The target is the glycine cleavage system H protein.

Target sequence: MKIDQNARYTKTHEWARKEDDVFVIGISDYAQSTLSDIVYVELPEVGDEIIGGDQFGVVESVKAAADVFSPLSGEVVAINEALEDAPEVVNSDAFGDGWLIKIKAGDETEWDTLLTPEDYQQVIETESE

Starting binder sequence: PPLGRRGRRRQRRRRSAIIRRLQREYKALRDQVKRIFPGFPRLAEEILAALRLALFEAIKAVP

Modelled complex:
């Protein structure tokens, strides 16, 4: 399983990565592999306010529909519109082109509470056996 | 023979339009299933899983 060393993680398998003055958010490579083929993604609207820990979207695969929770609080400044007709990019490039939203964080100290790549690796190993 | 630059752009737009239409149709059906079967969550999930598989196959079939 790929783990991006520049990201931090939630126990529900979302990632956040700081890029310039925003945070990019998506689901991990482990999450996409567990879900299988993704066919539909629901995202918020630009301008929406999101609270860390709250659901902001849904990812639906042939196996399941999974709620997606934000690692951080902030305002949505971008959504990945390519996923409207290419949701499978989440499967093929979860940490890259498969990003879901970008937010302007309201409280960047929340970043310090997220799982490091090493801590997240332990989460995956415990769940996958 | 392979499509030229304008042919490839037109094909991508057509593909995108078809997939977006399929996904709108899926969303409408999903919302209807959830509205019709609130007391039968396991049946609703079986129907939704079948609809998602059908959507997957339909997307895969788009040229």
């Amino acid at each position: 399983m790929k783990i991006d060393q520049n990201a931090r993680y939630t126990k529900t398998h979302e990632w956040a990565r700081k890029e310039d003055d925003v945070f990019v958010i998506g689901i991990s490579d482990y999450a996409q592999s567990t879900l299988s083929d993704i066919v539909y993604v629901e995202l918020p609207e630009v301008g929406d306010e999101i609270i860390g820990g709250d659901q902001f979207g849904v990812v639906e695969s042939v196996k399941a529909a999974a709620d997606v929770f934000s690692p951080l609080s902030g305002e949505v400044v971008a959504i990945n519109e390519a996923l409207e007709d290419a949701p499978e990019v989440v499967n093929s490039d979860a940490f890259g082109d498969g990003w879901l939203i970008k937010i302007k964080a309201g409280d960047e100290t929340e970043w310090d509470t997220l799982l490091t790549p090493e801590d997240y690796q332990q989460v995956i190993e415990t769940e996958s056996e | 023979p392979p499509l030229g630059r304008r042919g490839r752009r037109r094909q991508r737009r057509r593909r995108s339009a078809i997939i977006r239409r399929l996904q709108r149709e899926y969303k409408a059906l999903r919302d209807q299933v959830k509205r019709i079967f609130p007391g039968f969550p396991r049946l609703a999930e079986e129907i939704l899983a079948a609809l998602r598989l059908a959507l997957f196959e339909a997307i895969k079939a788009v040229p």

All structures and binding effects described here are predicted by computation, and none has been measured in the laboratory.

Following p.Ile19Val in the binder's first helix, predicted binding to the target is enhanced. Isoleucine rests against the target's Asp85, and valine, one carbon smaller, does the same, so the contacts do not explain the gain. This variant becomes the baseline, the best design so far and the one on which the next variant is built.

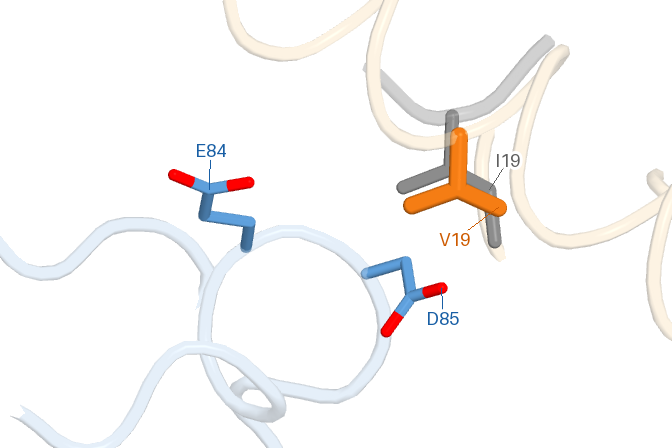
Close-up of p.Ile19Val beside target Glu84 and Asp85, with the old side chain in gray, the new one in orange and the target's residues in blue. Throughout, dashed lines are the polar contacts of just the one model drawn; a bond that most other predictions lack is treated as absent in the text.

Carrying p.Phe56Asn in the binder's second helix, the modelled complex appears far less stable than the baseline. The phenylalanine ring lies against target Asp37, Val39 and Val62, whereas the asparagine variant cannot be placed reliably on the target. A small polar amide is probably a poor substitute for a broad ring over these valines. The binder keeps Phe56.

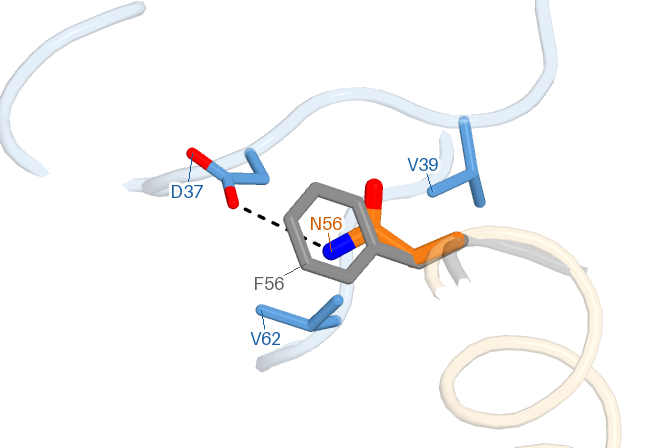
The p.Phe56Asn site, with target Asp37, Val39 and Val62.

Grafting p.Gln23Val, p.Tyr26His and p.Arg52Ile onto the baseline greatly loosens its predicted grip. On the binder's first helix, Gln23 hydrogen-bonds to the backbone of target Val39, Tyr26 hydrogen-bonds to target Glu60, and both lean on target Tyr40. From its second helix, Arg52 forms a salt bridge with target Glu60 and a hydrogen bond to the backbone of target Ser61. The variant has no dependable binding position and is dropped. Valine and isoleucine side chains cannot make such polar bonds, but this result alone does not apportion the blame.

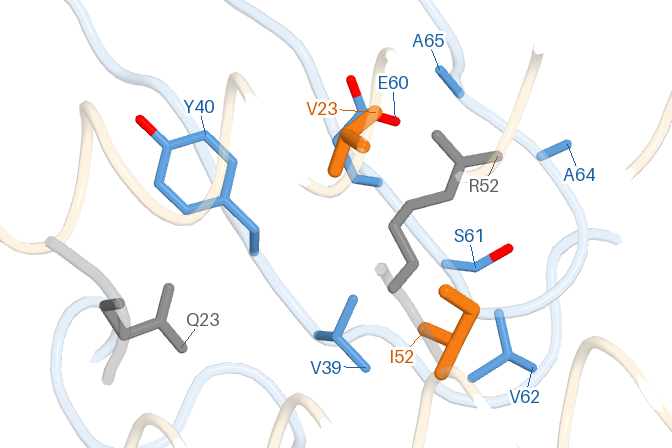
The mutations p.Arg52Ile and p.Gln23Val, among target residues including Val39, Tyr40, Glu60 and Ser61.

For p.Arg30Asp, computed affinity is sharply diminished versus the baseline. Arg30, in the binder's first helix, makes salt bridges with target Glu42 and Glu60, and with aspartate there no convincing complex emerges. The likely reason is that a long, positive side chain gives way to a short, negative one that the glutamates would repel. The arginine stays.

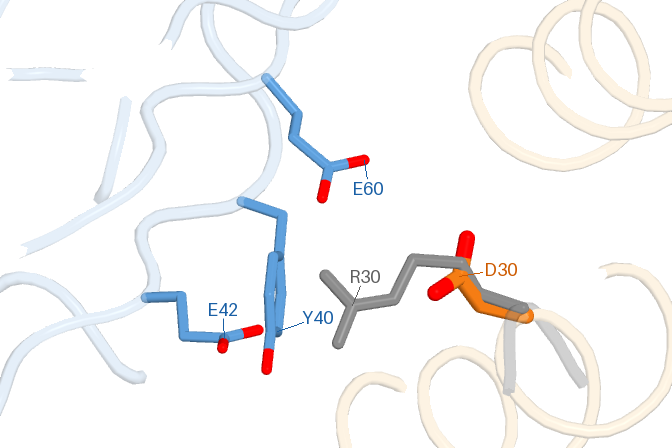
The p.Arg30Asp variant laid onto the baseline's pose, near target Tyr40, Glu42 and Glu60.

According to the prediction, the p.Tyr26Ile variant binds far worse than the baseline. Tyrosine here offers both a ring that lies against target Tyr40 and Glu60 and a hydroxyl that can hydrogen-bond to the glutamate. Isoleucine offers neither, which may be why the binder's placement becomes uncertain. The mutation is discarded.

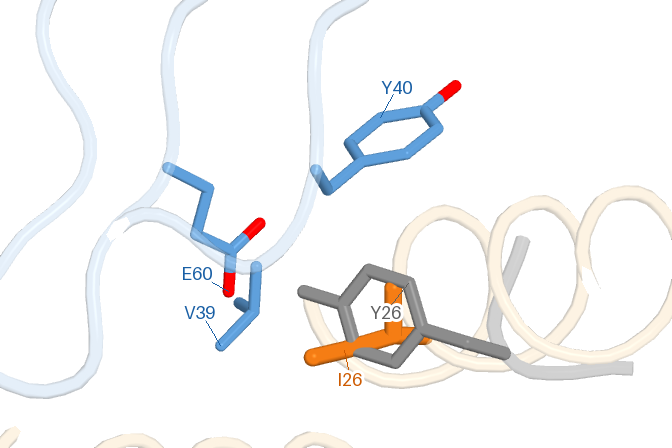
The p.Tyr26Ile site, with target Val39, Tyr40 and Glu60.

Following p.Tyr26Leu at the same position, predicted binding is greatly reduced, again with no trustworthy arrangement on the target. Leucine generally suits a helix better than isoleucine does, so the shared result points toward the loss of tyrosine's contacts with target Tyr40 and Glu60. Being hydrophobic seems insufficient here, and the binder retains Tyr26.

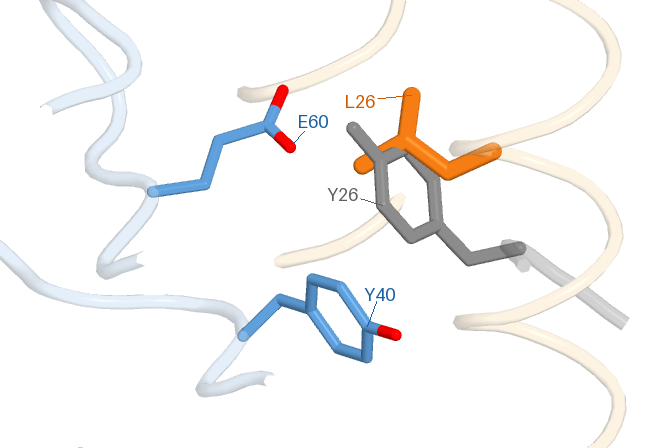
Close-up of p.Tyr26Leu next to target Tyr40 and Glu60.

With p.Ile47Val, the modelled complex appears much less stable than the baseline. Neither residue at this position in the binder's second helix makes a consistent contact with the target, so the interface offers no explanation. The smaller side chain might disturb packing within the binder itself, though that is conjecture. Isoleucine is kept.

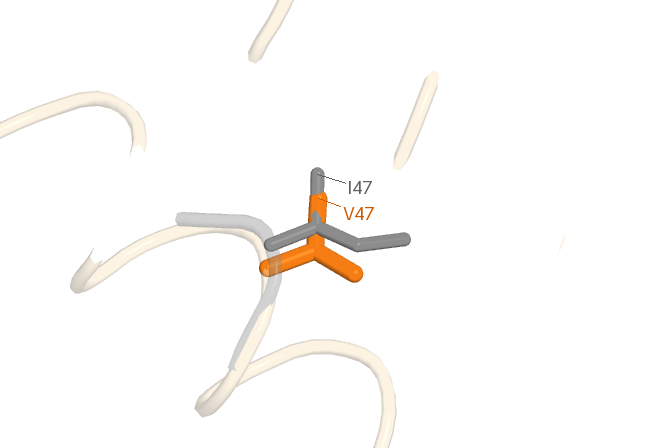
The p.Ile47Val site, with no target residue near enough to be drawn.

Adding p.Arg20Gln, p.Arg52Lys and p.Leu55Glu to the baseline severely weakens its predicted hold. Beforehand, binder Arg20 touches target Glu84 and pairs with the charge of target Asp85, binder Arg52 engages target Glu60 and Ser61, and binder Leu55 sits against target Val39. Afterward, no clear binding mode remains. Removing a positive charge and adding a negative one plausibly suits this acidic surface poorly, but the individual effects cannot be separated. None of the mutations is carried forward.

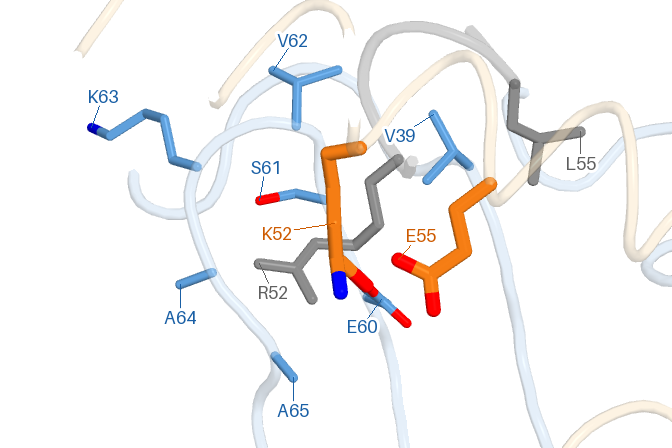
The mutations p.Arg52Lys and p.Leu55Glu, with target Val39 and the stretch from Glu60 to Ala65.

For the combination of p.Gln23Ile, p.Lys27Arg and p.Arg52Lys, predicted affinity falls far below the baseline's. The binder sits differently on the target. Its Ile23 touches target Val39 and Glu60 but lacks glutamine's hydrogen bond to the backbone. Its residue 27 leaves target Tyr40, making a salt bridge with target Glu60 and hydrogen bonds to the backbone of target Ser61, Val62 and Ala64. Its Lys52 pairs with target Asp37, where arginine had paired with target Glu60. New polar contacts evidently need not add up to a better interface, and the baseline stands.

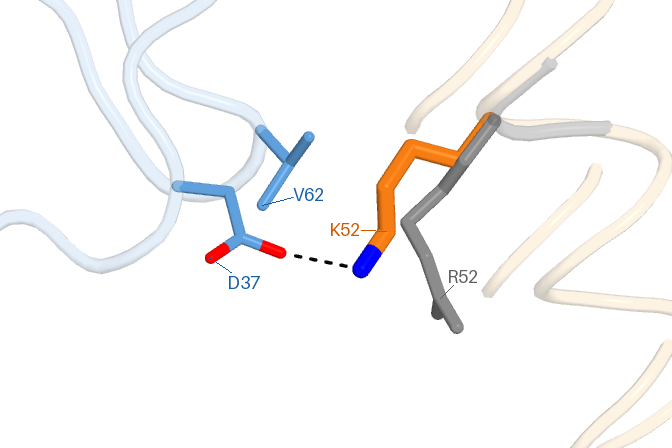
Close-up of p.Arg52Lys by target Asp37 and Val62, with the old binder laid onto the new pose.

The p.Arg52Gln variant is predicted to bind far worse than the baseline. Here the binder's Arg52 is changed alone, and that is enough to leave the docking unresolved. Arginine lies along target Val39 and Glu60, pairs with the glutamate's charge and reaches the backbone of target Ser61. Glutamine can hydrogen-bond but is shorter and neutral, so reach and charge probably both matter. Arginine remains.

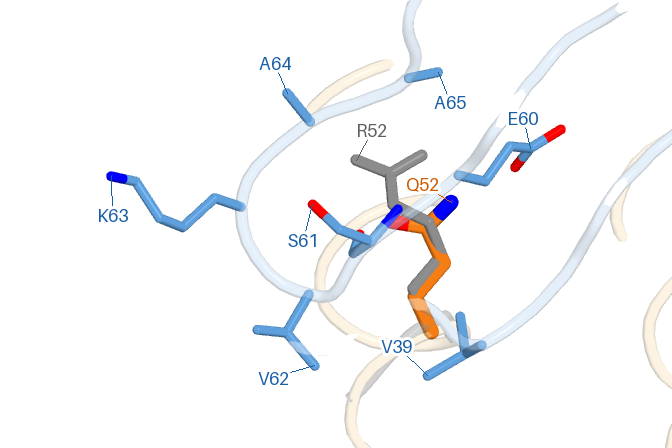
The p.Arg52Gln variant laid onto the baseline's pose, with target Val39 and Glu60 through Ala65.

Following p.Ile59Gln in the binder's second helix, predicted binding is enhanced. Isoleucine only grazes target Val39 and Pro87, while glutamine hydrogen-bonds to the backbone of that valine, which lies in a strand. Binder Arg52 loses its salt bridge with target Glu60 in this model, but turning a marginal contact into a directed bond appears to outweigh the loss. Gln59 joins the baseline.

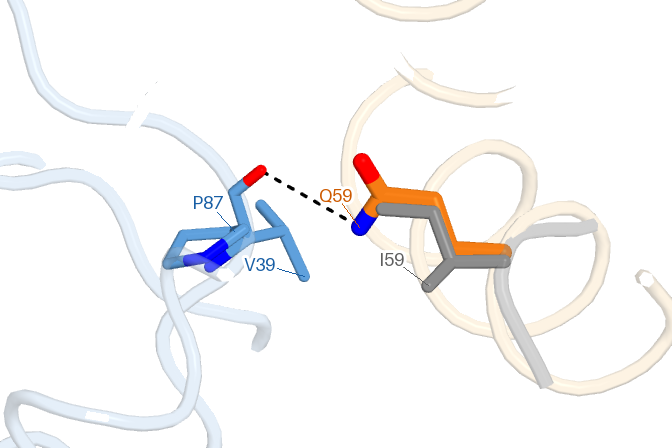
The p.Ile59Gln site, with target Val39 and Pro87.

Carrying p.Val19Ile, which restores the starting residue, the modelled complex appears about as stable as the baseline. Either side chain rests on target Asp85. Valine's earlier advantage does not show in this background, suggesting that the position has no firm preference between them. The baseline keeps Val19.

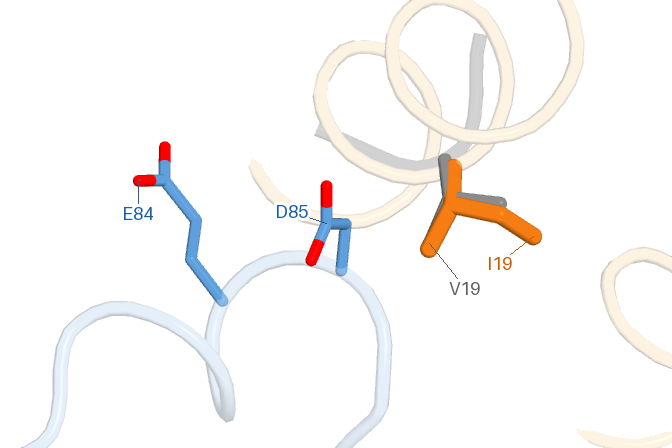
Close-up of p.Val19Ile beside target Glu84 and Asp85.

Grafting p.Arg20Pro onto the baseline loosens its predicted grip. Arginine touches target Glu84 and forms a salt bridge with target Asp85, whereas proline merely rests against the aspartate. Binder Ser16 also loses its hydrogen bond and packing with target Asp85, although binder Arg15 gains a salt bridge with target Glu88. Proline has no charge and tends to distort helices, and either property could contribute. The mutation is left behind.

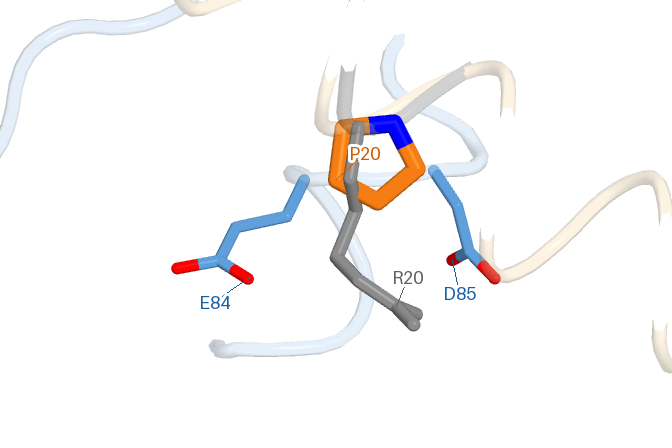
The p.Arg20Pro site, with target Glu84 and Asp85.

For p.Tyr26Phe, p.Lys27Arg and p.Arg30Glu together, computed affinity is greatly diminished. The original residues, all on the binder's first helix, cover target Tyr40, Glu42 and Glu60, and the variant finds no well-defined position. Charge reversal at binder position 30 is a reasonable suspect, given the result with aspartate, but the missing tyrosine hydroxyl and the change at 27 may also count. The baseline is unchanged.

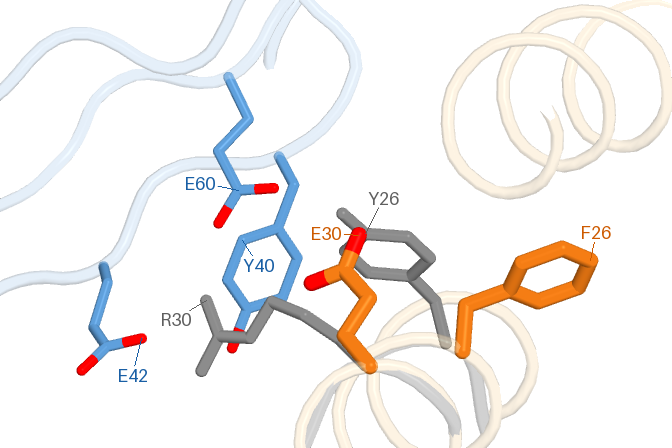
The mutations p.Tyr26Phe and p.Arg30Glu, with the variant laid onto the baseline's pose near target Tyr40, Glu42 and Glu60.

According to the prediction, the variant with p.Val19Ile, p.Pro38Ala and p.Phe56Tyr binds better than the baseline. Binder residue 19 still touches target Asp85, and residue 38, in the binder's loop, has no consistent target contact before or after. Binder Tyr56 covers target Asp37, Val39 and Val62 just as phenylalanine does. The contacts therefore leave the gain unexplained. Since p.Val19Ile alone makes little difference, the loop change or the added hydroxyl may be responsible, but neither is isolated. All three mutations enter the baseline.

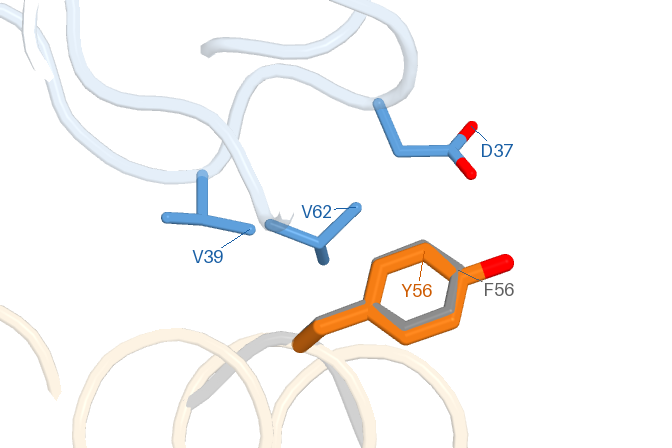
Close-up of p.Phe56Tyr against target Asp37, Val39 and Val62.

Following p.Gln59Ile, predicted binding is reduced. The hydrogen bond to the backbone of target Val39 disappears, and isoleucine only brushes that residue. This reversal agrees with the forward mutation, made in a different background, and strengthens the inference that the bond is useful. The binder keeps Gln59.

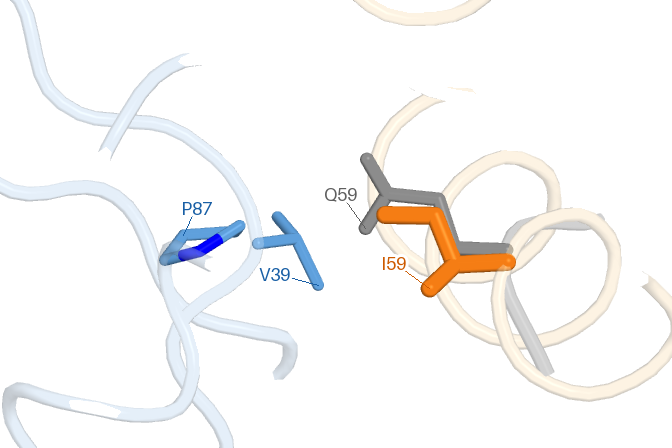
The p.Gln59Ile site, with target Val39 and Pro87.

Carrying p.Ser16Ala in the binder's first helix, the modelled complex appears roughly as stable as the baseline. Alanine stays in contact with target Asp85 but gives up serine's hydrogen bond to it. That bond seems to add little, perhaps because water can satisfy the aspartate equally well. With no clear gain, serine is retained.

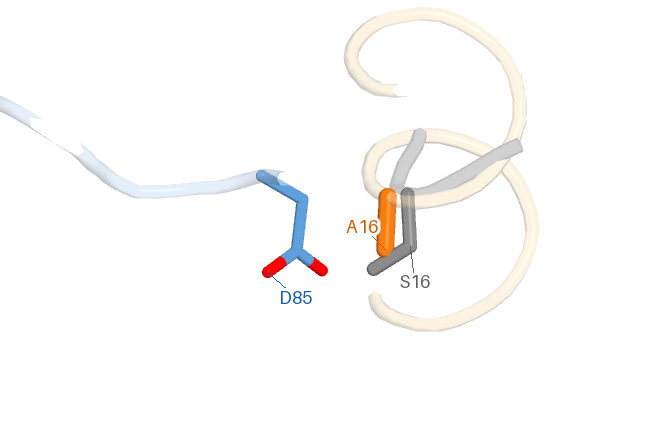
Close-up of p.Ser16Ala next to target Asp85.

Introducing p.Leu55Trp into the baseline greatly loosens its predicted grip. Leucine, in the binder's second helix, fits against target Val39, while the tryptophan variant yields no reliable bound structure. Both residues are hydrophobic, so the likelier difficulty is fitting a large, rigid ring among the other side chains gathered around that valine. Leucine stays.

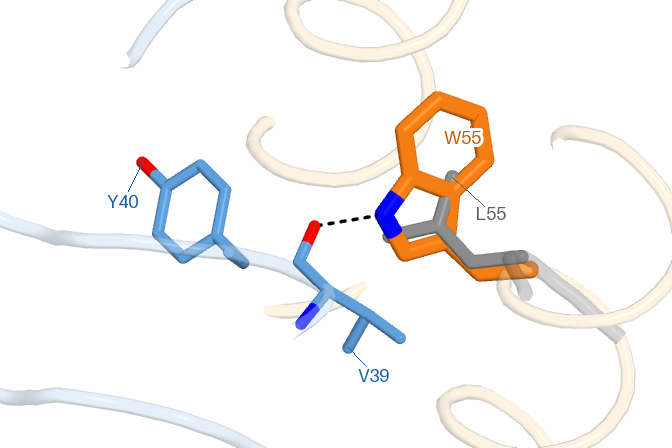
The p.Leu55Trp site, with target Val39 and Tyr40.

The best design overall is the baseline formed by adding p.Val19Ile, p.Pro38Ala and p.Phe56Tyr. Because binder position 19 has returned to isoleucine, it differs from the start only by p.Pro38Ala, p.Phe56Tyr and p.Ile59Gln. It is predicted to bind far better than the starting design, and its interface is modelled with confidence.

Final binder sequence: PPLGRRGRRRQRRRRSAIIRRLQREYKALRDQVKRIFAGFPRLAEEILAALRLALYEAQKAVP

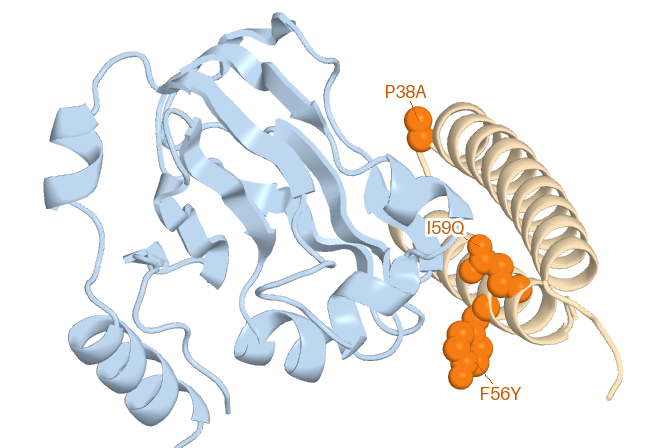
The whole final complex, with the target in pale blue, the binder in pale orange and the side chains that differ from the start as orange spheres.

The predictions favor a binder that surrounds the target's Val39 and meets the nearby acidic residues with positive charge. Around that valine, they favor a moderately sized hydrophobic residue at binder position 55, as leucine provides, and an aromatic ring at 56, either phenylalanine or tyrosine. Glutamines at binder positions 23 and 59 hydrogen-bond to the valine's backbone, with the evidence strongest for 59, which is tested alone in both directions.

Toward the target's Tyr40, Glu42, Glu60 and Ser61, the favored binder residues are tyrosine at 26 and arginine at 30 and 52, with the binder's Lys27 also resting on the target's tyrosine. The patch at target Glu84 and Asp85 looks more forgiving: the binder can have serine or alanine at 16 and valine or isoleucine at 19, while arginine is preferred to proline at 20.

In the binder, the predictions argue against a negative charge at 30, an aliphatic replacement at 26, a shorter neutral residue at 52, a small polar one at 56, a very bulky one at 55 and proline in the helix at 20. They also favor leaving the binder's Ile47 intact, even though it has no consistent contact with the target.